# Substitutions in a minibinder against a DUF4358 domain-containing protein

Our target was a DUF4358 domain-containing protein from Bacillota.

Target sequence: MAILFVISIYGMTRPKTKIDTHTFSEFMLTSSVYYKDMKELPISSLENHYKGVTVSDVSHAKVFVSTDGTAREFSIIEANSLQSADRIQRAISSYSKELAEKYRLGNAEEYERMRGYVIRRTRNYVILTISDNNGSGNQLVDSYLNKIHYDKRE

Starting minibinder sequence: MKKKIIVYYVIVEILLTHKDDDEYNLVIMPKEYKVPKEKKASEEELKALAEKAKEKVIEEFNNGEFPDYKNYNASIADVMIESEEVEE

Predicted complex (target, then binder):
């Protein structure tokens, strides 16, 4: 009994549960060749880019797409509730599947890139990475979350 | 005219839920199964293809074929079937 209480007390720290979307984006843009030659989409483009996302569900958003005609993309959307994040995750899943199908029909190399998409959900954040067919962009996300000591636990 | 076949693409999207954090999850599309047919598949055949693909991807995941995701539990997020006609 006492050992469990001692471990519980000493193991508890105030975890970081917030991700600064601007700082996250700068890390993604500067830490890997996978995201060279990217442009930021304005917030006014969000609903057109991710059909099914409503700006009223969004607290902060950063969306970056390639300037070289490839499917390379990353985004982070901070939803204003867990239910909003659920809706955003479904919308970004629909976007990713539609984009993959478009490439399946006409561009095998980009289709293989699309098959490596990862939609990461943590708390009220939804993070999309499209980088290569091995999910390397999501590994960068892991590196960032570890760097800031983000609490991945509930 | 040469015979045309129909290639069915059974595309499976899976939800990976972290074993230590049930709000931490990933959605990935790790598998596409190509199934050529000489004739258009019936609705029942398409349903069977979808069920087979769902079972197969979960079996492969549980057998360790996705080592990058070993700290996750896998479930089916979606399955889609697309097709195209191809000349032999």
């Amino acid at each position: 009994m006492a050992i469990l209480f001692v471990i519980s007390i000493y193991g508890m720290t105030r975890p970081k549960t917030k991700i600064d979307t601007h700082t996250f984006s700068e890390f993604m843009l500067t830490s890997s060749v996978y995201y060279k030659d990217m442009k930021e989409l304005p917030i006014s483009s969000l609903e057109n880019h991710y059909k099914g996302v409503t700006v009223s569900d969004v607290s902060h958003a950063k969306v970056f797409v390639s300037t070289d005609g490839t499917a390379r993309e990353f985004s982070i959307i901070e939803a204003n509730s867990l239910q909003s994040a659920d809706r955003i995750q479904r919308a970004i899943s629909s976007y990713s599947k539609e984009l993959a199908e478009k490439y399946r029909l006409g561009n095998a190399e980009e289709y293989e890139r699309m098959r490596g998409y990862v939609i990461r959900r943590t708390r009220n954040y939804v993070i999309l990475t499209i980088s290569d067919n091995n999910g390397s962009g999501n590994q960068l996300v892991d590196s960032y979350l570890n760097k800031i000591h983000y609490d991945k636990r509930e | 005219m040469k015979k045309k076949i129909i290639v069915y693409y059974v595309i499976v999207e899976i939800l990976l839920t972290h074993k230590d954090d049930d709000e931490y999850n990933l959605v990935i599309m790790p598998k596409e199964y190509k199934v050529p047919k000489e004739k258009k598949a019936s609705e029942e055949e398409l349903k069977a293809l979808a069920e087979k693909a769902k079972e197969k991807v979960i079996e492969e995941f549980n057998n360790g074929e996705f080592p990058d995701y070993k700290n996750y539990n896998a479930s089916i997020a979606d399955v889609m079937i697309e097709s195209e006609e191809v000349e032999e």

All the structures and effects on binding described here were computed, and none was measured.

## Y72Q

Let's begin with Y72Q, which had lower predicted affinity than the starting design. Y72, on the binder's fourth strand, made no steady contact with the target, yet with glutamine there the binder could not be placed with confidence. The tyrosine may have supported the binder's own fold, but the contacts offered no explanation. The starting design remained the current lead.

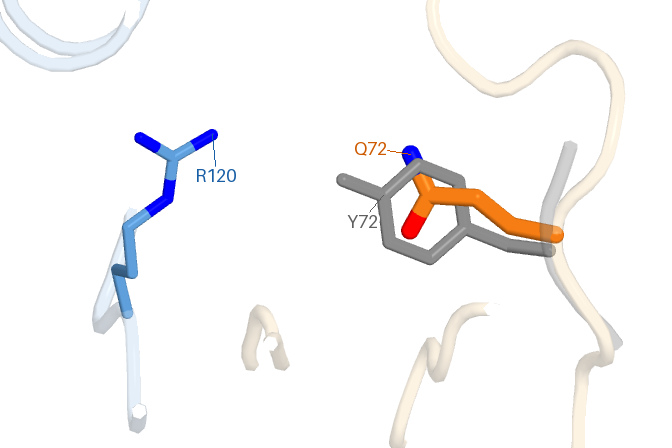
Y72Q laid onto the earlier design's pose near target R120, with the old side chain in gray, the new one in orange and the target in blue. Throughout, dashed lines are the polar contacts of just the one model drawn; a bond that most other predictions lack is treated as absent in the text.

## I11W

With I11W, on the binder's first strand, predicted affinity was higher. The isoleucine had only grazed target E101, whereas the tryptophan packed against target R104 and Y111 and formed a hydrogen bond with Y111. Its large ring probably reached a surface that the smaller side chain could not. Although binder M29 lost its packing against target R115, this mutant became the current lead.

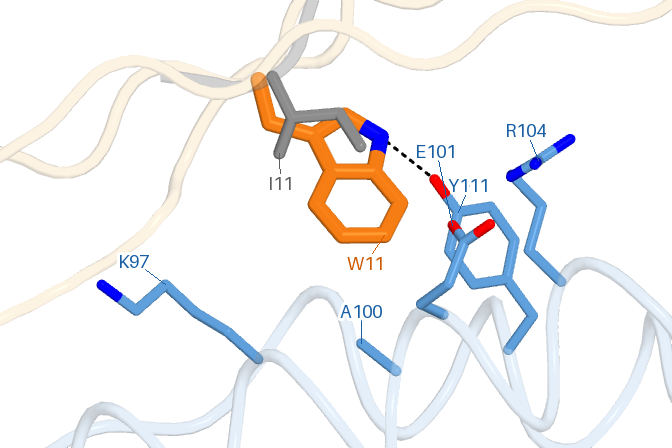
I11W with target K97, A100, E101, R104 and Y111.

## M29L

Added to I11W, the loop substitution M29L was expected to reduce affinity. Methionine and leucine both rested against target Y117, so the contacts alone did not account for the difference. Perhaps the flexible, unbranched methionine fitted that surface better. M29 was retained.

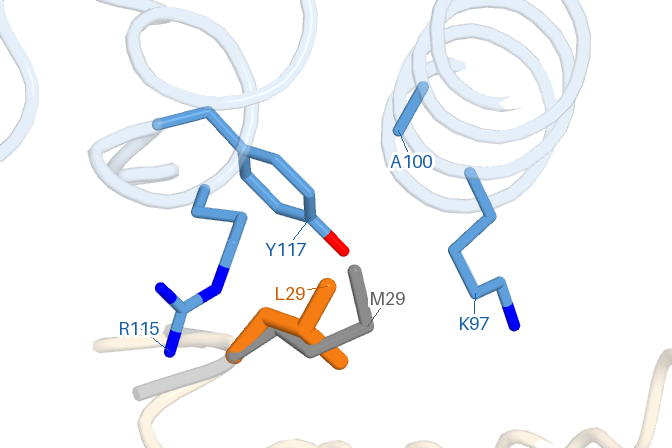
M29L with target K97, A100, R115 and Y117.

## E32D

Predicted affinity was lower for E32D than for the current lead. From the binder's third strand, the glutamate had both packed against target Y111 and hydrogen-bonded to it; the aspartate mutant had no reliable modelled position. Notice that the charge stayed the same while the side chain lost one carbon, which suggested that reach mattered here. The glutamate stayed.

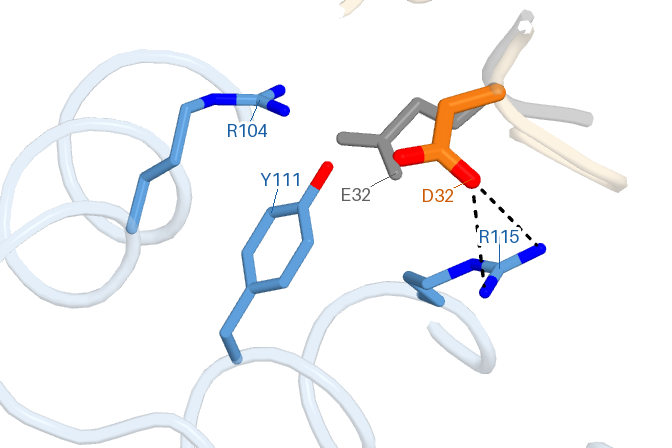
E32D beside target R104, Y111 and R115.

## K31Y

One position earlier, K31Y gave lower predicted affinity and was set aside. The lysine had no lasting partner on the target, and with tyrosine the arrangement of the complex became uncertain. We therefore had no specific lost contact to blame.

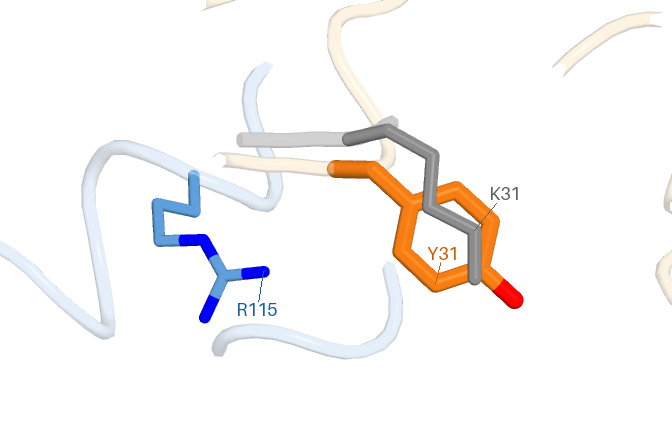
K31Y near target R115.

## M29E

Back in the loop, M29E was expected to reduce affinity sharply. Methionine had lain against target Y117, while the glutamate mutant yielded no dependable model of the complex. A charged group is costly to remove from water, which could explain why glutamate fared even worse than leucine beside this aromatic ring. The current lead kept its methionine.

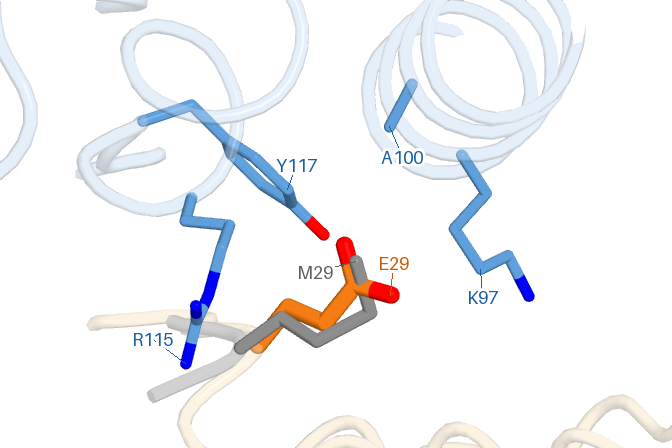
M29E with target K97, A100, R115 and Y117.

## V27W

The V27W mutant had much lower predicted affinity and was dropped. V27, on the binder's second strand, had packed against target I119 and shared a backbone hydrogen bond with it, as paired strands do in a beta sheet. With tryptophan, no convincing placement emerged. Valine is compact and favors strands, so the bulky ring may have crowded the pairing.

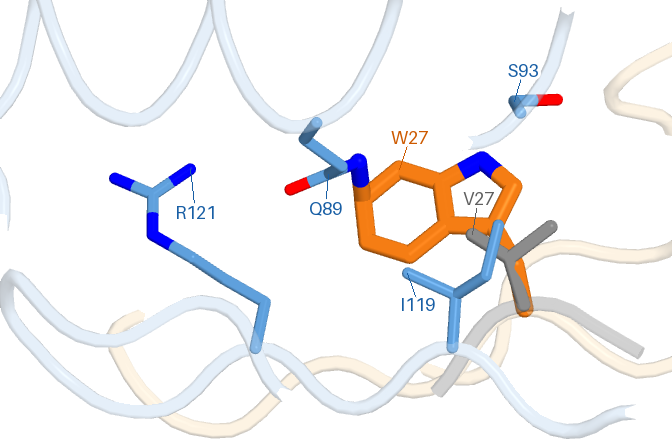
V27W among target Q89, S93, I119 and R121.

## L15Q

For L15Q, on the binder's first strand, predicted affinity was lower. Leucine had made only glancing contact with target Q89, yet glutamine left the binding geometry in doubt. So faint a contact hardly explained the result, and the leucine may have mattered more for packing within the binder. It stayed in place.

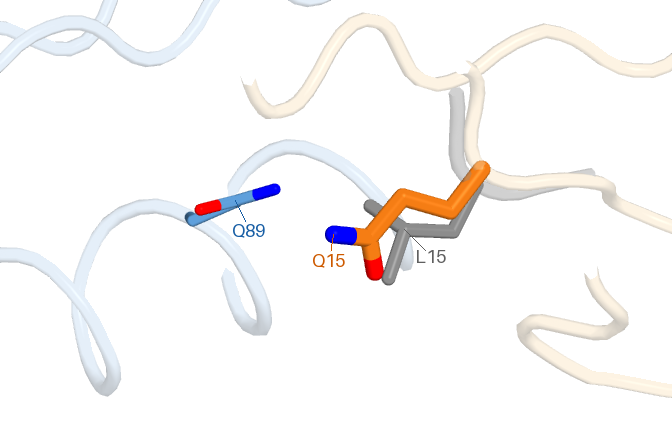
L15Q near target Q89.

## K31W

K31W was expected to reduce affinity by a wide margin and was not kept. As with tyrosine, an aromatic ring replaced a lysine that had no steady target contact, and the complex could no longer be modelled reliably. The position appeared sensitive for reasons the contacts did not reveal.

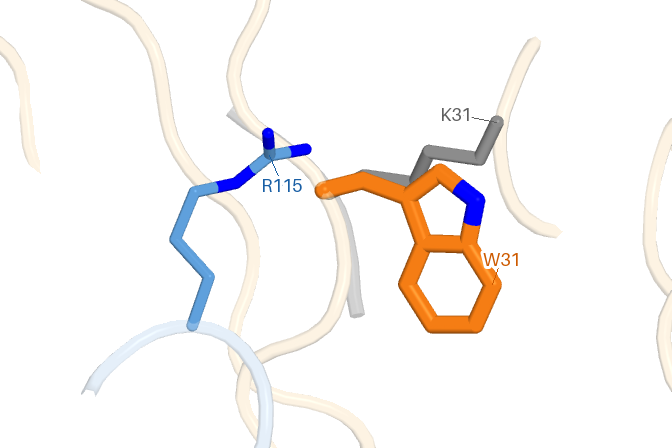
K31W near target R115.

## Y9I

Y9I left predicted affinity about the same. The tyrosine, on the binder's first strand, had packed against target R104, which isoleucine only brushed. That packing apparently contributed little in this setting, perhaps because binder W11 also engaged the same arginine. With nothing gained, Y9 remained.

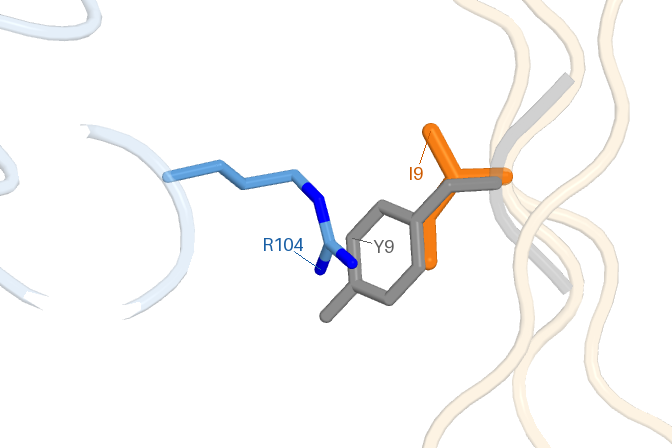
Y9I beside target R104.

## D20E

Predicted affinity hardly moved with D20E. Both acidic side chains made only marginal contact from this binder loop to target R153 and E154, so the extra length bought no new interaction. Elsewhere, binder Y9 lost its packing against target R104, another hint that this contact was dispensable. The current lead did not change.

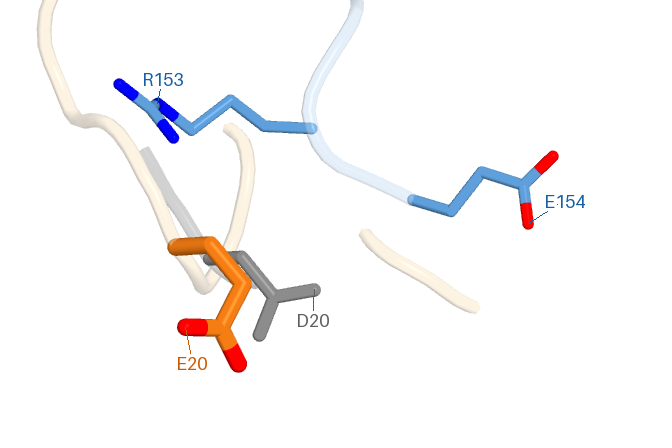
D20E with target R153 and E154.

## L15N

With L15N, predicted affinity was far lower. The leucine's light touch on target Q89 gave way to a complex with no trustworthy arrangement. Both polar amides had now fared worse than leucine, consistent with a need for hydrophobic packing in the binder. Asparagine is also shorter than glutamine and less suited to strands, which may explain its larger penalty. L15 was kept.

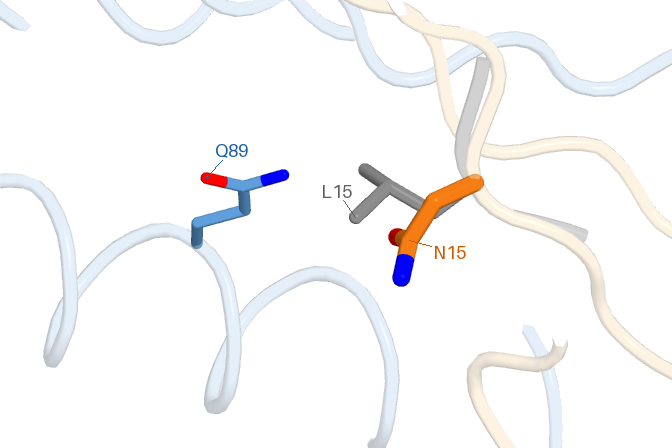
L15N near target Q89.

## K31E

The charge reversal K31E was expected to reduce affinity. Where lysine had no regular partner, glutamate just reached target R115, and binder Y24 picked up packing against target R120. Neither change explained the decline. Since aromatic and acidic replacements had all lost ground, lysine may have served the binder's local structure or charge balance. The current lead still carried only I11W.

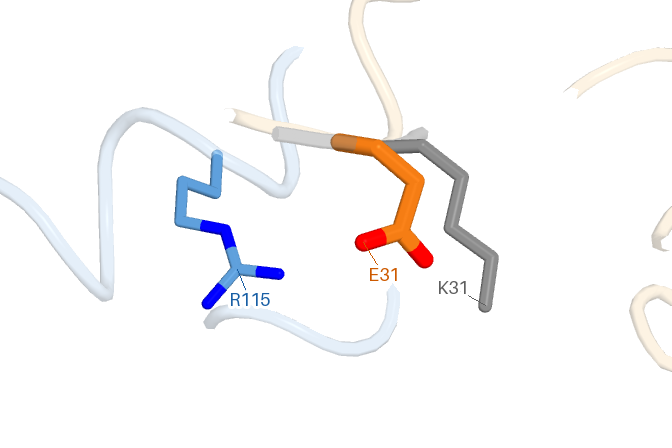
K31E near target R115.

## E82L

On the binder's fourth strand, E82L gave much higher predicted affinity. Consider what the glutamate had faced: it lay against target E101, putting two negative charges close together. Leucine packed against both E101 and R104 of the target, plausibly relieving the repulsion while offering a nonpolar surface to their side-chain carbons.

Other contacts shifted too. Binder Y24 and L26 gained packing against target R120 and V118, respectively, and the backbone of binder P30 gained a hydrogen bond to target R115. Binder E84 lost its salt bridge to target R104. I11W/E82L became the current lead.

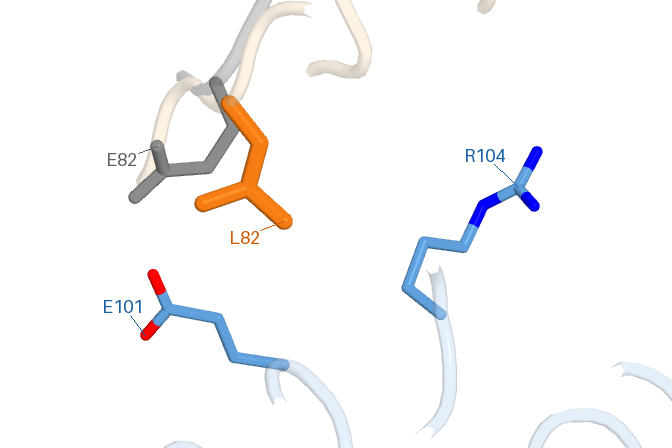
E82L with target E101 and R104.

## E13Q

Against that lead, E13Q was expected to reduce affinity greatly. The glutamate, on the binder's first strand, had hydrogen-bonded to target S93 and Y117, and had both packed against target K97 and formed a salt bridge with it. Glutamine still bonded to Y117 and to the backbone of S93, but lost K97.

Binder M80 and L82 gained packing against target E101 and L105, respectively, while binder W11 lost contact with target A100 and binder P30 lost its bond to target R115. Because glutamine is nearly the same size as glutamate, the missing charge was the likeliest cause. E13 was retained.

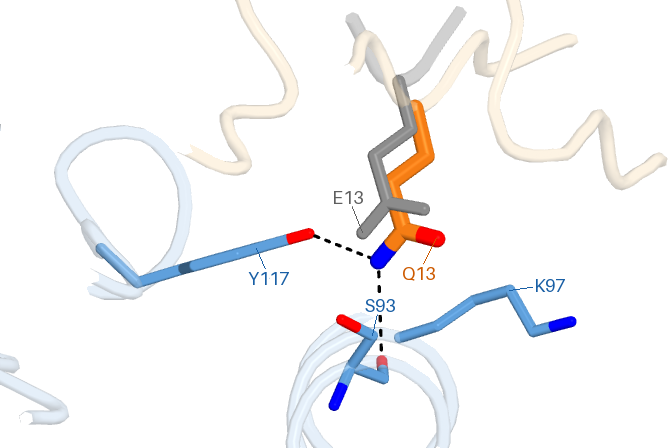
E13Q with target S93, K97 and Y117.

## Y24E

Predicted affinity was far higher with Y24E, on the binder's second strand. Tyrosine had hydrogen-bonded to target R120 and packed against target R120, T122 and K152. Glutamate kept the packing against T122, added a hydrogen bond to it and formed a salt bridge with target K16.

Nearby, binder D21 also gained a salt bridge to target K16, and binder E23 settled against target R123. These interactions seemingly outweighed both the lost ring and the new glutamate's closeness to negatively charged target D151. The substitution joined the current lead.

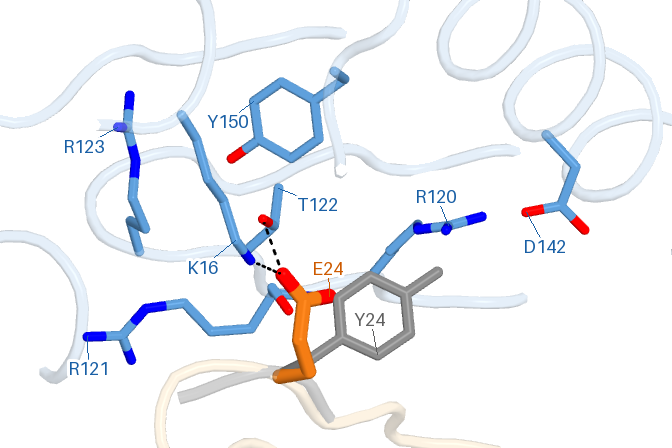
Y24E among target K16, R120, R121, T122, R123, D142 and Y150.

## A48E

A48E made no appreciable difference to predicted affinity. Neither alanine nor glutamate at this position in the binder's first helix had a persistent contact with the target, which fitted the neutral result. The substitution was not carried forward.

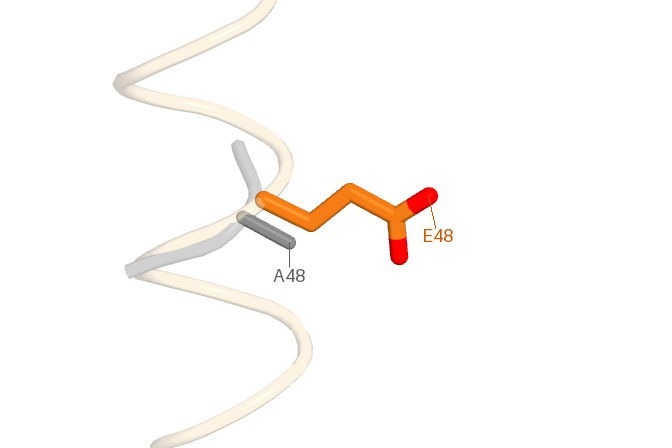
A48E, with no target residue close enough to be drawn.

## I11W/Y24E/E82L

That left I11W/Y24E/E82L as the best design overall, with a confidently modelled interface and much higher predicted affinity than the starting design.

Final minibinder sequence: MKKKIIVYYVWVEILLTHKDDDEENLVIMPKEYKVPKEKKASEEELKALAEKAKEKVIEEFNNGEFPDYKNYNASIADVMILSEEVEE

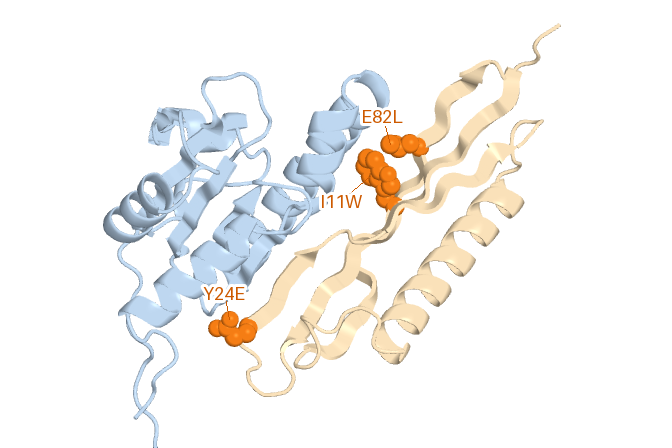
The whole final complex, with the target in pale blue, the binder in pale orange and the I11W/Y24E/E82L side chains as orange spheres.

So what did this target want from a binder? The predictions favored a backbone paired with its own, through hydrogen bonds from binder E23, N25 and V27 to target R123, R121 and I119. Along that stretch, they preferred compact valine to tryptophan at binder position 27, and an acidic side chain at 24 facing target K16 and T122.

Against the target's helices, they favored a large aromatic residue at binder position 11 to reach target R104 and Y111, and a nonpolar one at 82 beside target E101. They also favored glutamate at binder position 13, apparently for its charge against target K97, glutamate at 32, apparently for its reach to target Y111, and methionine at 29 against target Y117.

The predictions argued against neutralizing binder E13, shortening E32, putting a bulky ring at 27 or placing an acid at 29 or 82. They also favored leaving binder L15, K31 and Y72 alone: these residues made little or no contact with the target, yet every replacement tried lowered predicted affinity.